Side-chain swaps in an antibody Fv against a NusA-like factor

The target, a NusA-like transcription termination signal-binding factor from the DPANN group (possibly one domain of it): MTTLKYDLEVLGYMNYFKRVTKLNPKDCFTAGESIVFFAPEGKAGLAIGKNGQNVALLQDKLKKNIKVMEFGDDAEKLIANYVFPLKPASISISERSGKRIIEIKFNYPRERRSLLANTQTKLKQLKTIVNRYHPEIADLRVLQ

The starting antibody Fv: VH: EVKLLESGPGLVAPSESLSITCTISGFSLSKSDISWIRQPPGKGLEWLGVISDKGKTTFNSLFKSRLSITRDNSKSQVFLEMDSLQTDDTAMYYCAKESVALPIGYWGQGTSVTVSS VL: EIVMTQSPKFMSTSIGDRVNITCKATQNVENFLTWYQQKPGQSPQALIFLASYRHTGVPARFTGSGSGTDFTLTINNVKSEDLADYFCLQFYTDPYTFGSGTKLEIK

A model of the two together, with the target as the first chain:
Amino acid sequence: MTTLKYDLEVLGYMNYFKRVTKLNPKDCFTAGESIVFFAPEGKAGLAIGKNGQNVALLQDKLKKNIKVMEFGDDAEKLIANYVFPLKPASISISERSGKRIIEIKFNYPRERRSLLANTQTKLKQLKTIVNRYHPEIADLRVLQ
Amino acid sequence: EVKLLESGPGLVAPSESLSITCTISGFSLSKSDISWIRQPPGKGLEWLGVISDKGKTTFNSLFKSRLSITRDNSKSQVFLEMDSLQTDDTAMYYCAKESVALPIGYWGQGTSVTVSS
Amino acid sequence: EIVMTQSPKFMSTSIGDRVNITCKATQNVENFLTWYQQKPGQSPQALIFLASYRHTGVPARFTGSGSGTDFTLTINNVKSEDLADYFCLQFYTDPYTFGSGTKLEIK
Repeated sequence: MTTLKYDLEVLGYMNYFKRVTKLNPKDCFTAGESIVFFAPEGKAGLAIGKNGQNVALLQDKLKKNIKVMEFGDDAEKLIANYVFPLKPASISISERSGKRIIEIKFNYPRERRSLLANTQTKLKQLKTIVNRYHPEIADLRVLQ
Repeated sequence: EVKLLESGPGLVAPSESLSITCTISGFSLSKSDISWIRQPPGKGLEWLGVISDKGKTTFNSLFKSRLSITRDNSKSQVFLEMDSLQTDDTAMYYCAKESVALPIGYWGQGTSVTVSS
Repeated sequence: EIVMTQSPKFMSTSIGDRVNITCKATQNVENFLTWYQQKPGQSPQALIFLASYRHTGVPARFTGSGSGTDFTLTINNVKSEDLADYFCLQFYTDPYTFGSGTKLEIK
């Protein structure tokens, strides 16, 4: 468990999310040019809204890109939730030089390219998310 | 430093139009929403409306038919116009910067407008 | 629209006293409420955000409490510089609406 302190800006994001979606976010933080909201279990679809209308409104008002995801208890679940609708063939943990590394493999090259696109912006965001809840994970790698 | 400065006519005759300029500094107007609020003498605050960074306006329905809010990002200015003024439109007029946690968080010093013949 | 009713409209108090100013909403606004202080001849300044969070530099003797429809601004150990008008603002839904205001005087 991490004791989460929210600065006033992040508190504003969380309260505006509640105003738009009518859901209390489990957590919120910034990651690069994005704001990540953790929706209550099973409620990510409601938070996103029909045809993404809630995300569009949040993005317009908050002036940043919006990612809504469900919380996952372990790093593997958290990663699977982040990459949805992509479906990894495997997510595995290995140990290298005393450090835990997560390795992600996809069935199709286009899925791997999607995660690594734009100078790995999505992968960097995923690393930030995993580090927040699982600081014992030293790196994430996407296998060929 | 966030600053907003209102400039208006001071005195306006009944039935005439009001135009107030809000000049901003210390932040990027092109990425900001600006609100207008007024305060009649001895009375409470009245929210008039807001203009988004993309130029979309929302007005308080009590004033909607008489209000216009526009922006000029190149001059760092936002403009309030109000038509058909009457004596009960006498007030201090403020512009304010919106922020996520503080919807009306940074206020100008205000400009006094008196409607009198 | 949501009407915000403040009480009292006027209060006269002594230095060192404790003052409570209330704001009541006509419907649930959760914690989407800001308190402002307006000293004579000045524009409003934010004191309390989201019902209970102090703005930077606001003395600890100012506290906000409540949620839903009933909100209180408490000023402990009132000082002469607290002479001001106090307003709440709801921002739960458009149009945003301000409370009717409370004038605090110091004896």

The site comprises helical residues Leu8, Leu11, Gly12, Tyr13, Asn15, Tyr16, Arg19, Asp60, Lys61 and Leu62, with Glu33 and Lys63 in loops. Antibody residues are marked HC (heavy chain) or LC (light chain) and numbered sequentially along each chain; unmarked residues are the target's. Every structure and outcome here is computed, not measured. Each design is made from, and compared with, the current lead, initially the starting Fv.

Design 1. HC Ala101Asp replaces a methyl resting on Leu8, and LC Tyr96Phe alters a ring that grazes Arg19. The pair is predicted to weaken binding greatly. No reliable pose emerges, perhaps because a carboxylate beside leucine sheds water without gaining a polar partner.

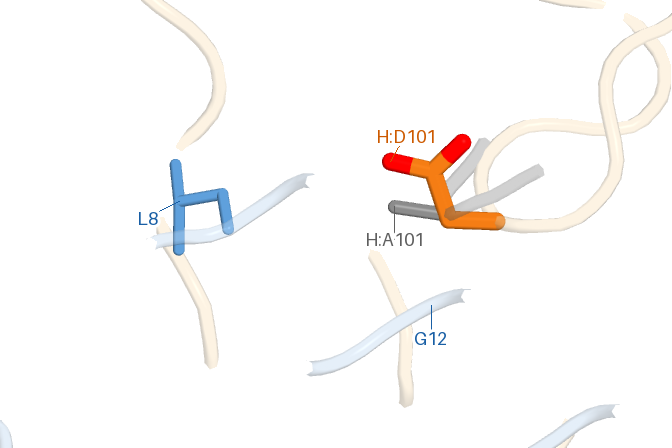
HC Ala101Asp near Leu8 and Gly12, with the old side chain gray, the new orange and target residues blue. These views use one predicted model apiece and draw its polar contacts as dashes; the description keeps to bonds found in a majority of the models.

Design 2. LC Phe32Tyr changes a ring lying against Asn15 and Arg19, LC Phe91Tyr a residue whose backbone hydrogen-bonds to Arg19, and HC Ser52Thr one without steady contact. These swaps are predicted to strengthen binding and become the current lead. LC Tyr32 hydrogen-bonds to Asn15's side chain and backbone, while LC Tyr91 only brushes Arg19. The pose shifts, moving HC Val100 from Gly12 and Leu62 toward Tyr16 and Lys61. Either the new bonds or the repositioning could help.

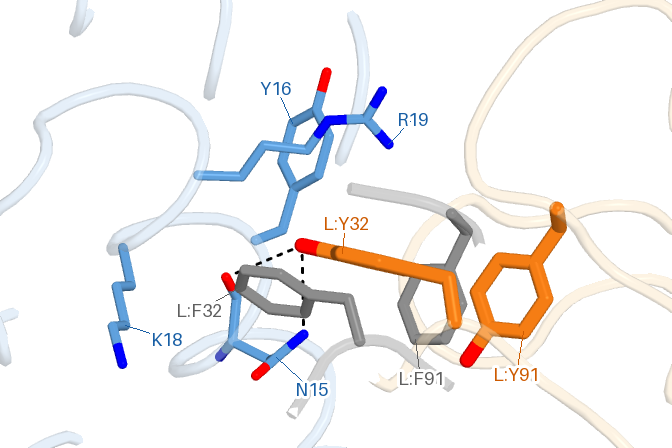
LC Phe32Tyr and LC Phe91Tyr with Asn15, Tyr16, Lys18 and Arg19.

Design 3. LC Phe49Trp enlarges a framework ring touching Leu8, and LC Arg54Val shortens a side chain that skims it. Binding is predicted to weaken. Both contacts persist and HC Val100 regains Gly12 and Leu62, but HC Ala101 leaves Gly12 and Tyr13, and HC Leu102 leaves Leu8. The bulkier indole may displace this loop, CDR-H3.

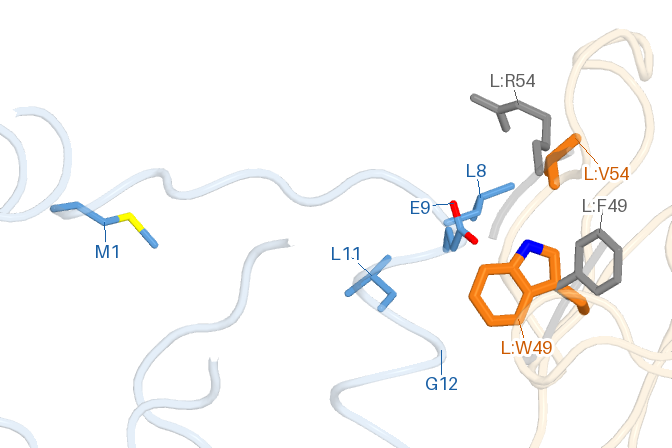
LC Phe49Trp and LC Arg54Val with Leu8, Glu9, Leu11 and Gly12.

Design 4. HC Lys31Glu reverses a charge paired with Glu33, and LC Arg54Trp sits marginally near Leu8. LC Tyr92Lys replaces a residue that rests on Arg19 and hydrogen-bonds to it through its backbone. The combination is predicted to weaken binding sharply, leaving the pose uncertain. Repulsion at both Glu33 and Arg19 is plausible.

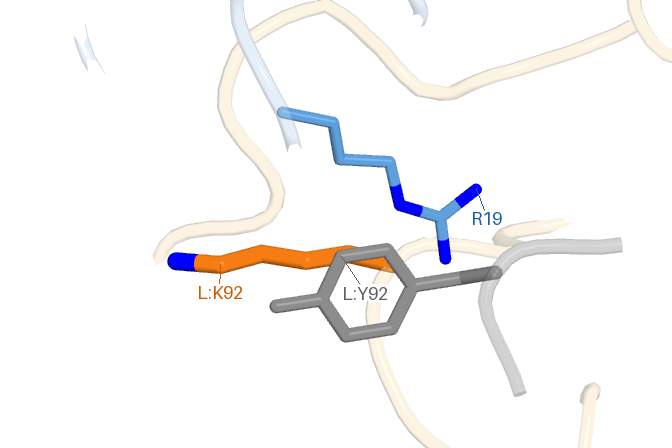
LC Tyr92Lys beside Arg19.

Design 5. HC Lys31Arg alters the salt-bridge partner of Glu33, while LC Ser52Lys changes a residue with no lasting contact. Predicted binding strengthens, making this the current lead. The bridge survives and LC Lys52 finds no partner, while LC Tyr32 loses its bond to Asn15's backbone. Arginine's broad guanidinium may suit the carboxylate better, though neither swap is tested alone.

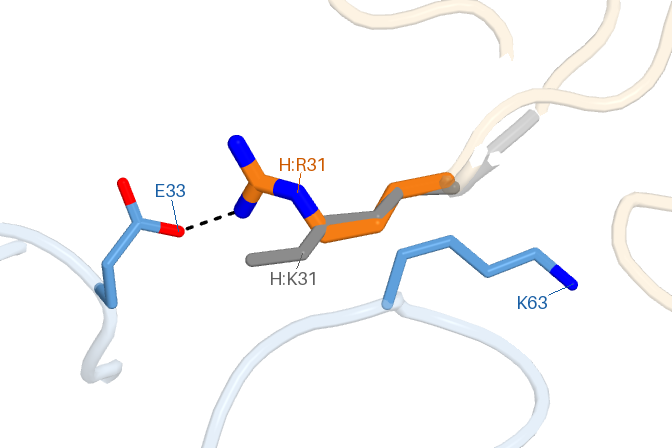
HC Lys31Arg with Glu33 and Lys63.

Design 6. HC Asp33Gln and HC Asp53Ser neutralize two acids that form salt bridges with Lys63. This is predicted to weaken binding severely. The Fv has no dependable placement, suggesting that neutral polar groups cannot replace the charges around this lysine.

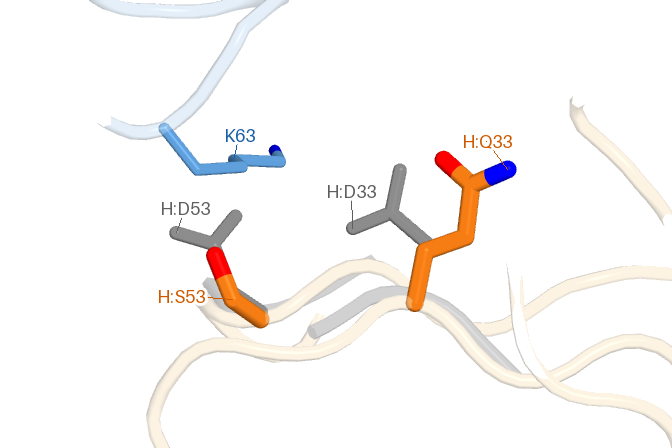
HC Asp33Gln and HC Asp53Ser near Lys63, overlaid on the earlier pose.

Design 7. HC Asp53Glu lengthens one partner of Lys63, and LC Tyr32Phe removes the hydroxyl from a residue touching Arg19 and hydrogen-bonding to Asn15. A large weakening of binding is predicted, without a trustworthy pose. Charge is conserved, so the acid's reach may matter, although the missing hydroxyl confounds that reading.

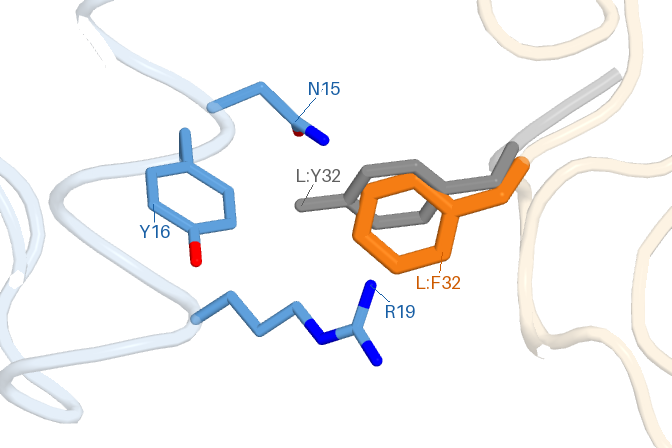
LC Tyr32Phe with Asn15, Tyr16 and Arg19, overlaid on the earlier pose.

Design 8. HC Asp33Glu extends the other partner of Lys63, HC Leu102Thr shrinks a contact with Leu8 and Glu9, and LC Tyr53Phe modifies a ring on Leu11. Together they are predicted to weaken binding markedly. The pose is unresolved; a misplaced carboxylate or reduced cover for Leu8 could be responsible.

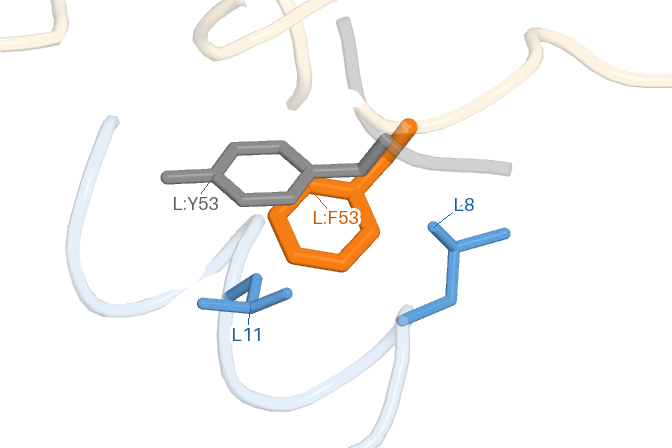
LC Tyr53Phe beside Leu8 and Leu11.

Design 9. HC Pro103Gly frees the backbone at a position without steady contact, and LC His55Asn replaces a ring against Leu8. The swaps are predicted to strengthen binding and carry forward as the current lead. LC Asn55 scarcely reaches Leu8. HC Val100 adds Gly12, Tyr13 and Leu62, while HC Ala101 gives up Gly12 and Tyr13, and HC Leu102 releases Glu9. A more flexible CDR-H3 may seat the valine better.

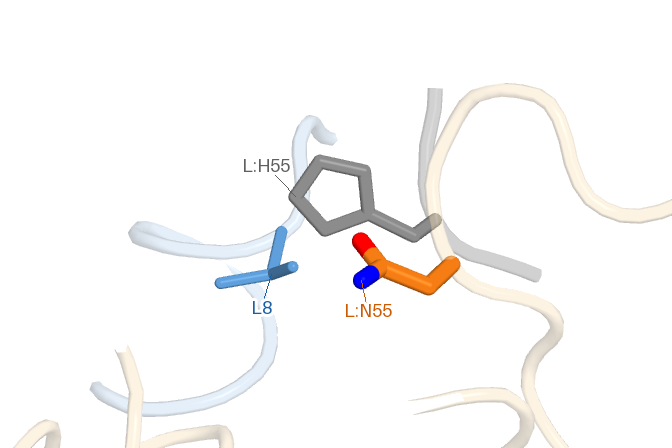
LC His55Asn next to Leu8.

Design 10. HC Val100Arg changes the residue nestled among Gly12, Tyr13, Tyr16, Lys61 and Leu62, while LC Tyr92Ser removes a ring from Arg19. The prediction is weaker binding. HC Arg100 loses Gly12 and Tyr13 and brings positive charge near Arg19 and Lys61. That probably outweighs the new hydrogen bond from LC Ser92 and salt bridge from LC Glu30, both to Arg19.

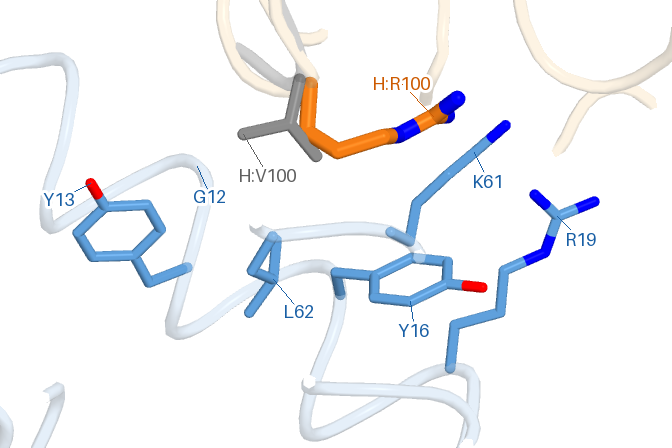
HC Val100Arg among Gly12, Tyr13, Tyr16, Arg19, Lys61 and Leu62.

Design 11. LC Tyr32Pro removes a ring engaging Asn15 and Arg19, and LC Tyr53His changes the one on Leu11. Predicted binding is essentially unchanged, and the current lead stays. LC His53 still meets Leu11, but LC Pro32 merely grazes Asn15. The contacts do not explain this tolerance, which argues against the hydroxyl of LC Tyr32 being essential.

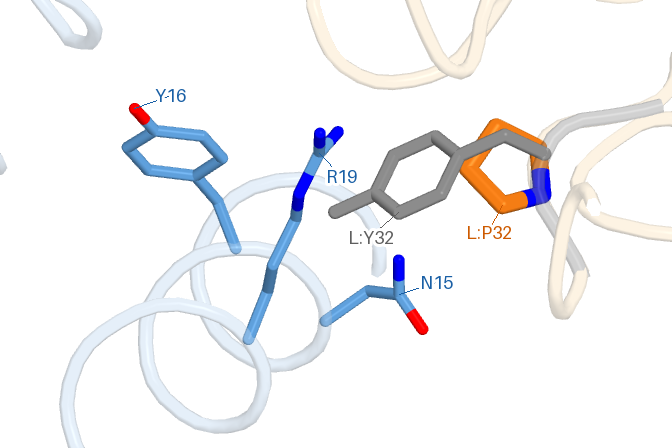
LC Tyr32Pro with Asn15, Tyr16 and Arg19.

Design 12. LC Leu50Tyr enlarges a side chain against Asn15, while LC Tyr92Lys again replaces the ring on Arg19. Binding is predicted to weaken greatly, and no convincing pose results. Crowding against the helix, charge repulsion or both may contribute.

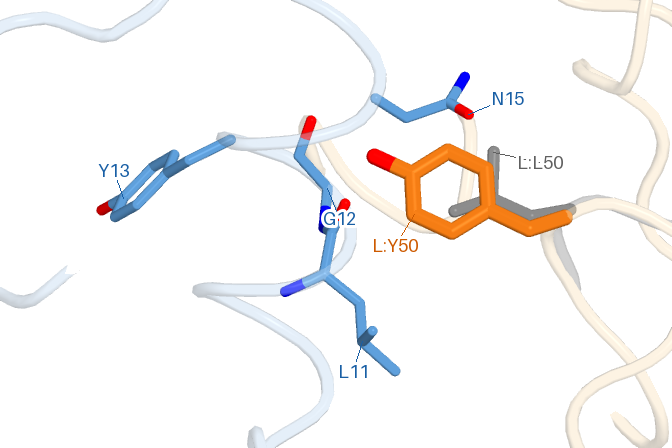
LC Leu50Tyr with Leu11, Gly12, Tyr13 and Asn15, overlaid on the earlier pose.

Design 13. HC Asp53Gly deletes a partner of Lys63, LC Glu30Leu removes an acid at the fringe of Arg19, and LC Tyr92Arg replaces the ring on that arginine. The set is predicted to weaken binding steeply. Its placement is uncertain, plausibly because losing two acids and adding a base suits these basic residues poorly.

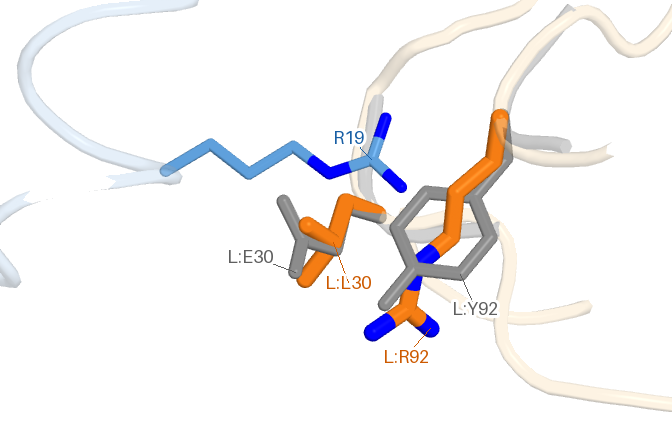
LC Tyr92Arg and LC Glu30Leu near Arg19, overlaid on the earlier pose.

Design 14. HC Ser99Arg lengthens a residue just brushing Leu8, and LC Tyr92Val trims the one on Arg19. Weaker binding is predicted. HC Arg99 gains a salt bridge with Glu9, but LC Val92 hardly touches Arg19, and HC Val100 loses Gly12, Tyr16 and Lys61. The bridge apparently cannot repay those losses.

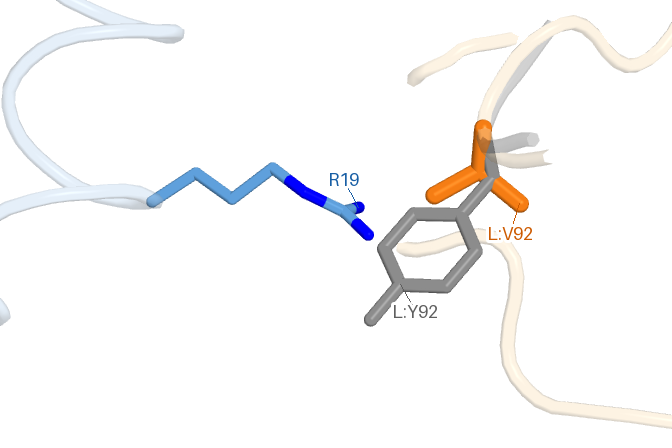
LC Tyr92Val beside Arg19.

Design 15. HC Arg31Tyr replaces Glu33's salt-bridge partner, LC Asn31Pro a hydrogen-bond partner of Asn15, and LC Phe49Tyr a ring spanning Leu8 and Leu11. These are predicted to weaken binding substantially. The bridge and bond disappear, LC Tyr49 keeps only Leu8, and LC Tyr32 switches its bond to Asn15's backbone. The losses probably add up.

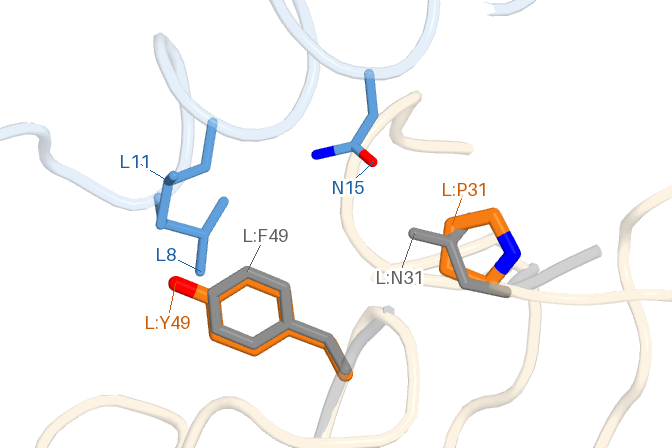
LC Phe49Tyr and LC Asn31Pro with Leu8, Leu11 and Asn15.

Design 16. HC Val100Ile adds a carbon among Gly12, Tyr13, Tyr16, Lys61 and Leu62, and LC Tyr53Phe revisits the ring on Leu11. Predicted binding holds about level, so the current lead remains. Both residues keep their contacts, suggesting that the other swaps caused design 8's decline.

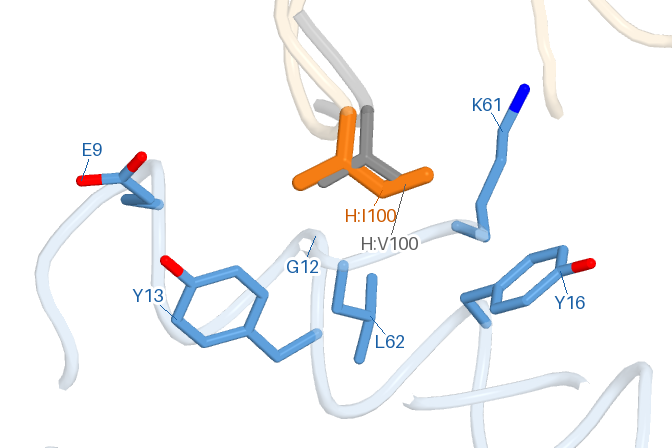
HC Val100Ile among Gly12, Tyr13, Tyr16, Lys61 and Leu62.

Design 17. HC Gly103Pro and LC Tyr91Phe restore starting residues at positions without steady contact, while LC Tyr53Asn removes the ring on Leu11. The changes are predicted to weaken binding. LC Asn53 moves to Leu8, LC Phe49 loses Leu11, HC Val100 loses Tyr13, and HC Ala101 loses Leu8. HC Asp53 also approaches the like-charged Asp60. A stiffer loop and an uncovered Leu11 may both contribute.

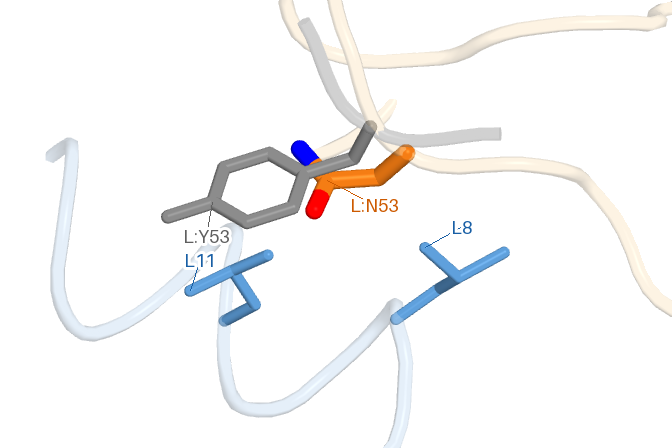
LC Tyr53Asn with Leu8 and Leu11.

The best overall is design 9: VH: EVKLLESGPGLVAPSESLSITCTISGFSLSRSDISWIRQPPGKGLEWLGVITDKGKTTFNSLFKSRLSITRDNSKSQVFLEMDSLQTDDTAMYYCAKESVALGIGYWGQGTSVTVSS VL: EIVMTQSPKFMSTSIGDRVNITCKATQNVENYLTWYQQKPGQSPQALIFLAKYRNTGVPARFTGSGSGTDFTLTINNVKSEDLADYFCLQYYTDPYTFGSGTKLEIK

It carries HC Lys31Arg, HC Ser52Thr, HC Pro103Gly, LC Phe32Tyr, LC Ser52Lys, LC His55Asn and LC Phe91Tyr. It is predicted to bind far more strongly than the start, with moderate confidence in the modelled interface.

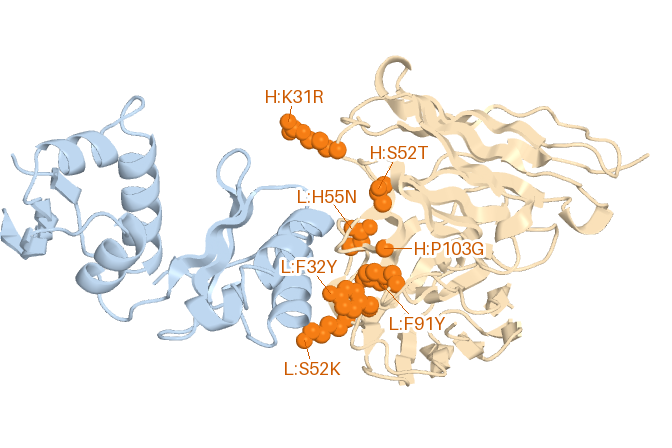
The final complex, with the target pale blue, the binder pale orange and side chains that differ from the start as orange spheres.

The predictions favor a nonpolar core with matched charges alongside, although swaps made in groups leave individual contributions uncertain. The patch around Tyr13, Tyr16 and Leu62 suits valine or isoleucine at HC 100, possibly helped by glycine at HC 103. Leu8 and Leu11 are covered by HC Ala101, HC Leu102, LC Phe49 and an aromatic ring at LC 53. Lys63 favors short acids at HC 33 and HC 53, Glu33 favors a base at HC 31, and Asp60 pairs with HC Lys54. Asn15 meets LC Leu50 and hydrogen-bonds to LC Asn31 and the more replaceable LC Tyr32, while Arg19 is best served by LC Tyr92.

The predictions disfavor charge at HC 100 or HC 101, bases facing Arg19, larger side chains at LC 49 or LC 50, and lengthening or neutralizing the aspartates that hold Lys63.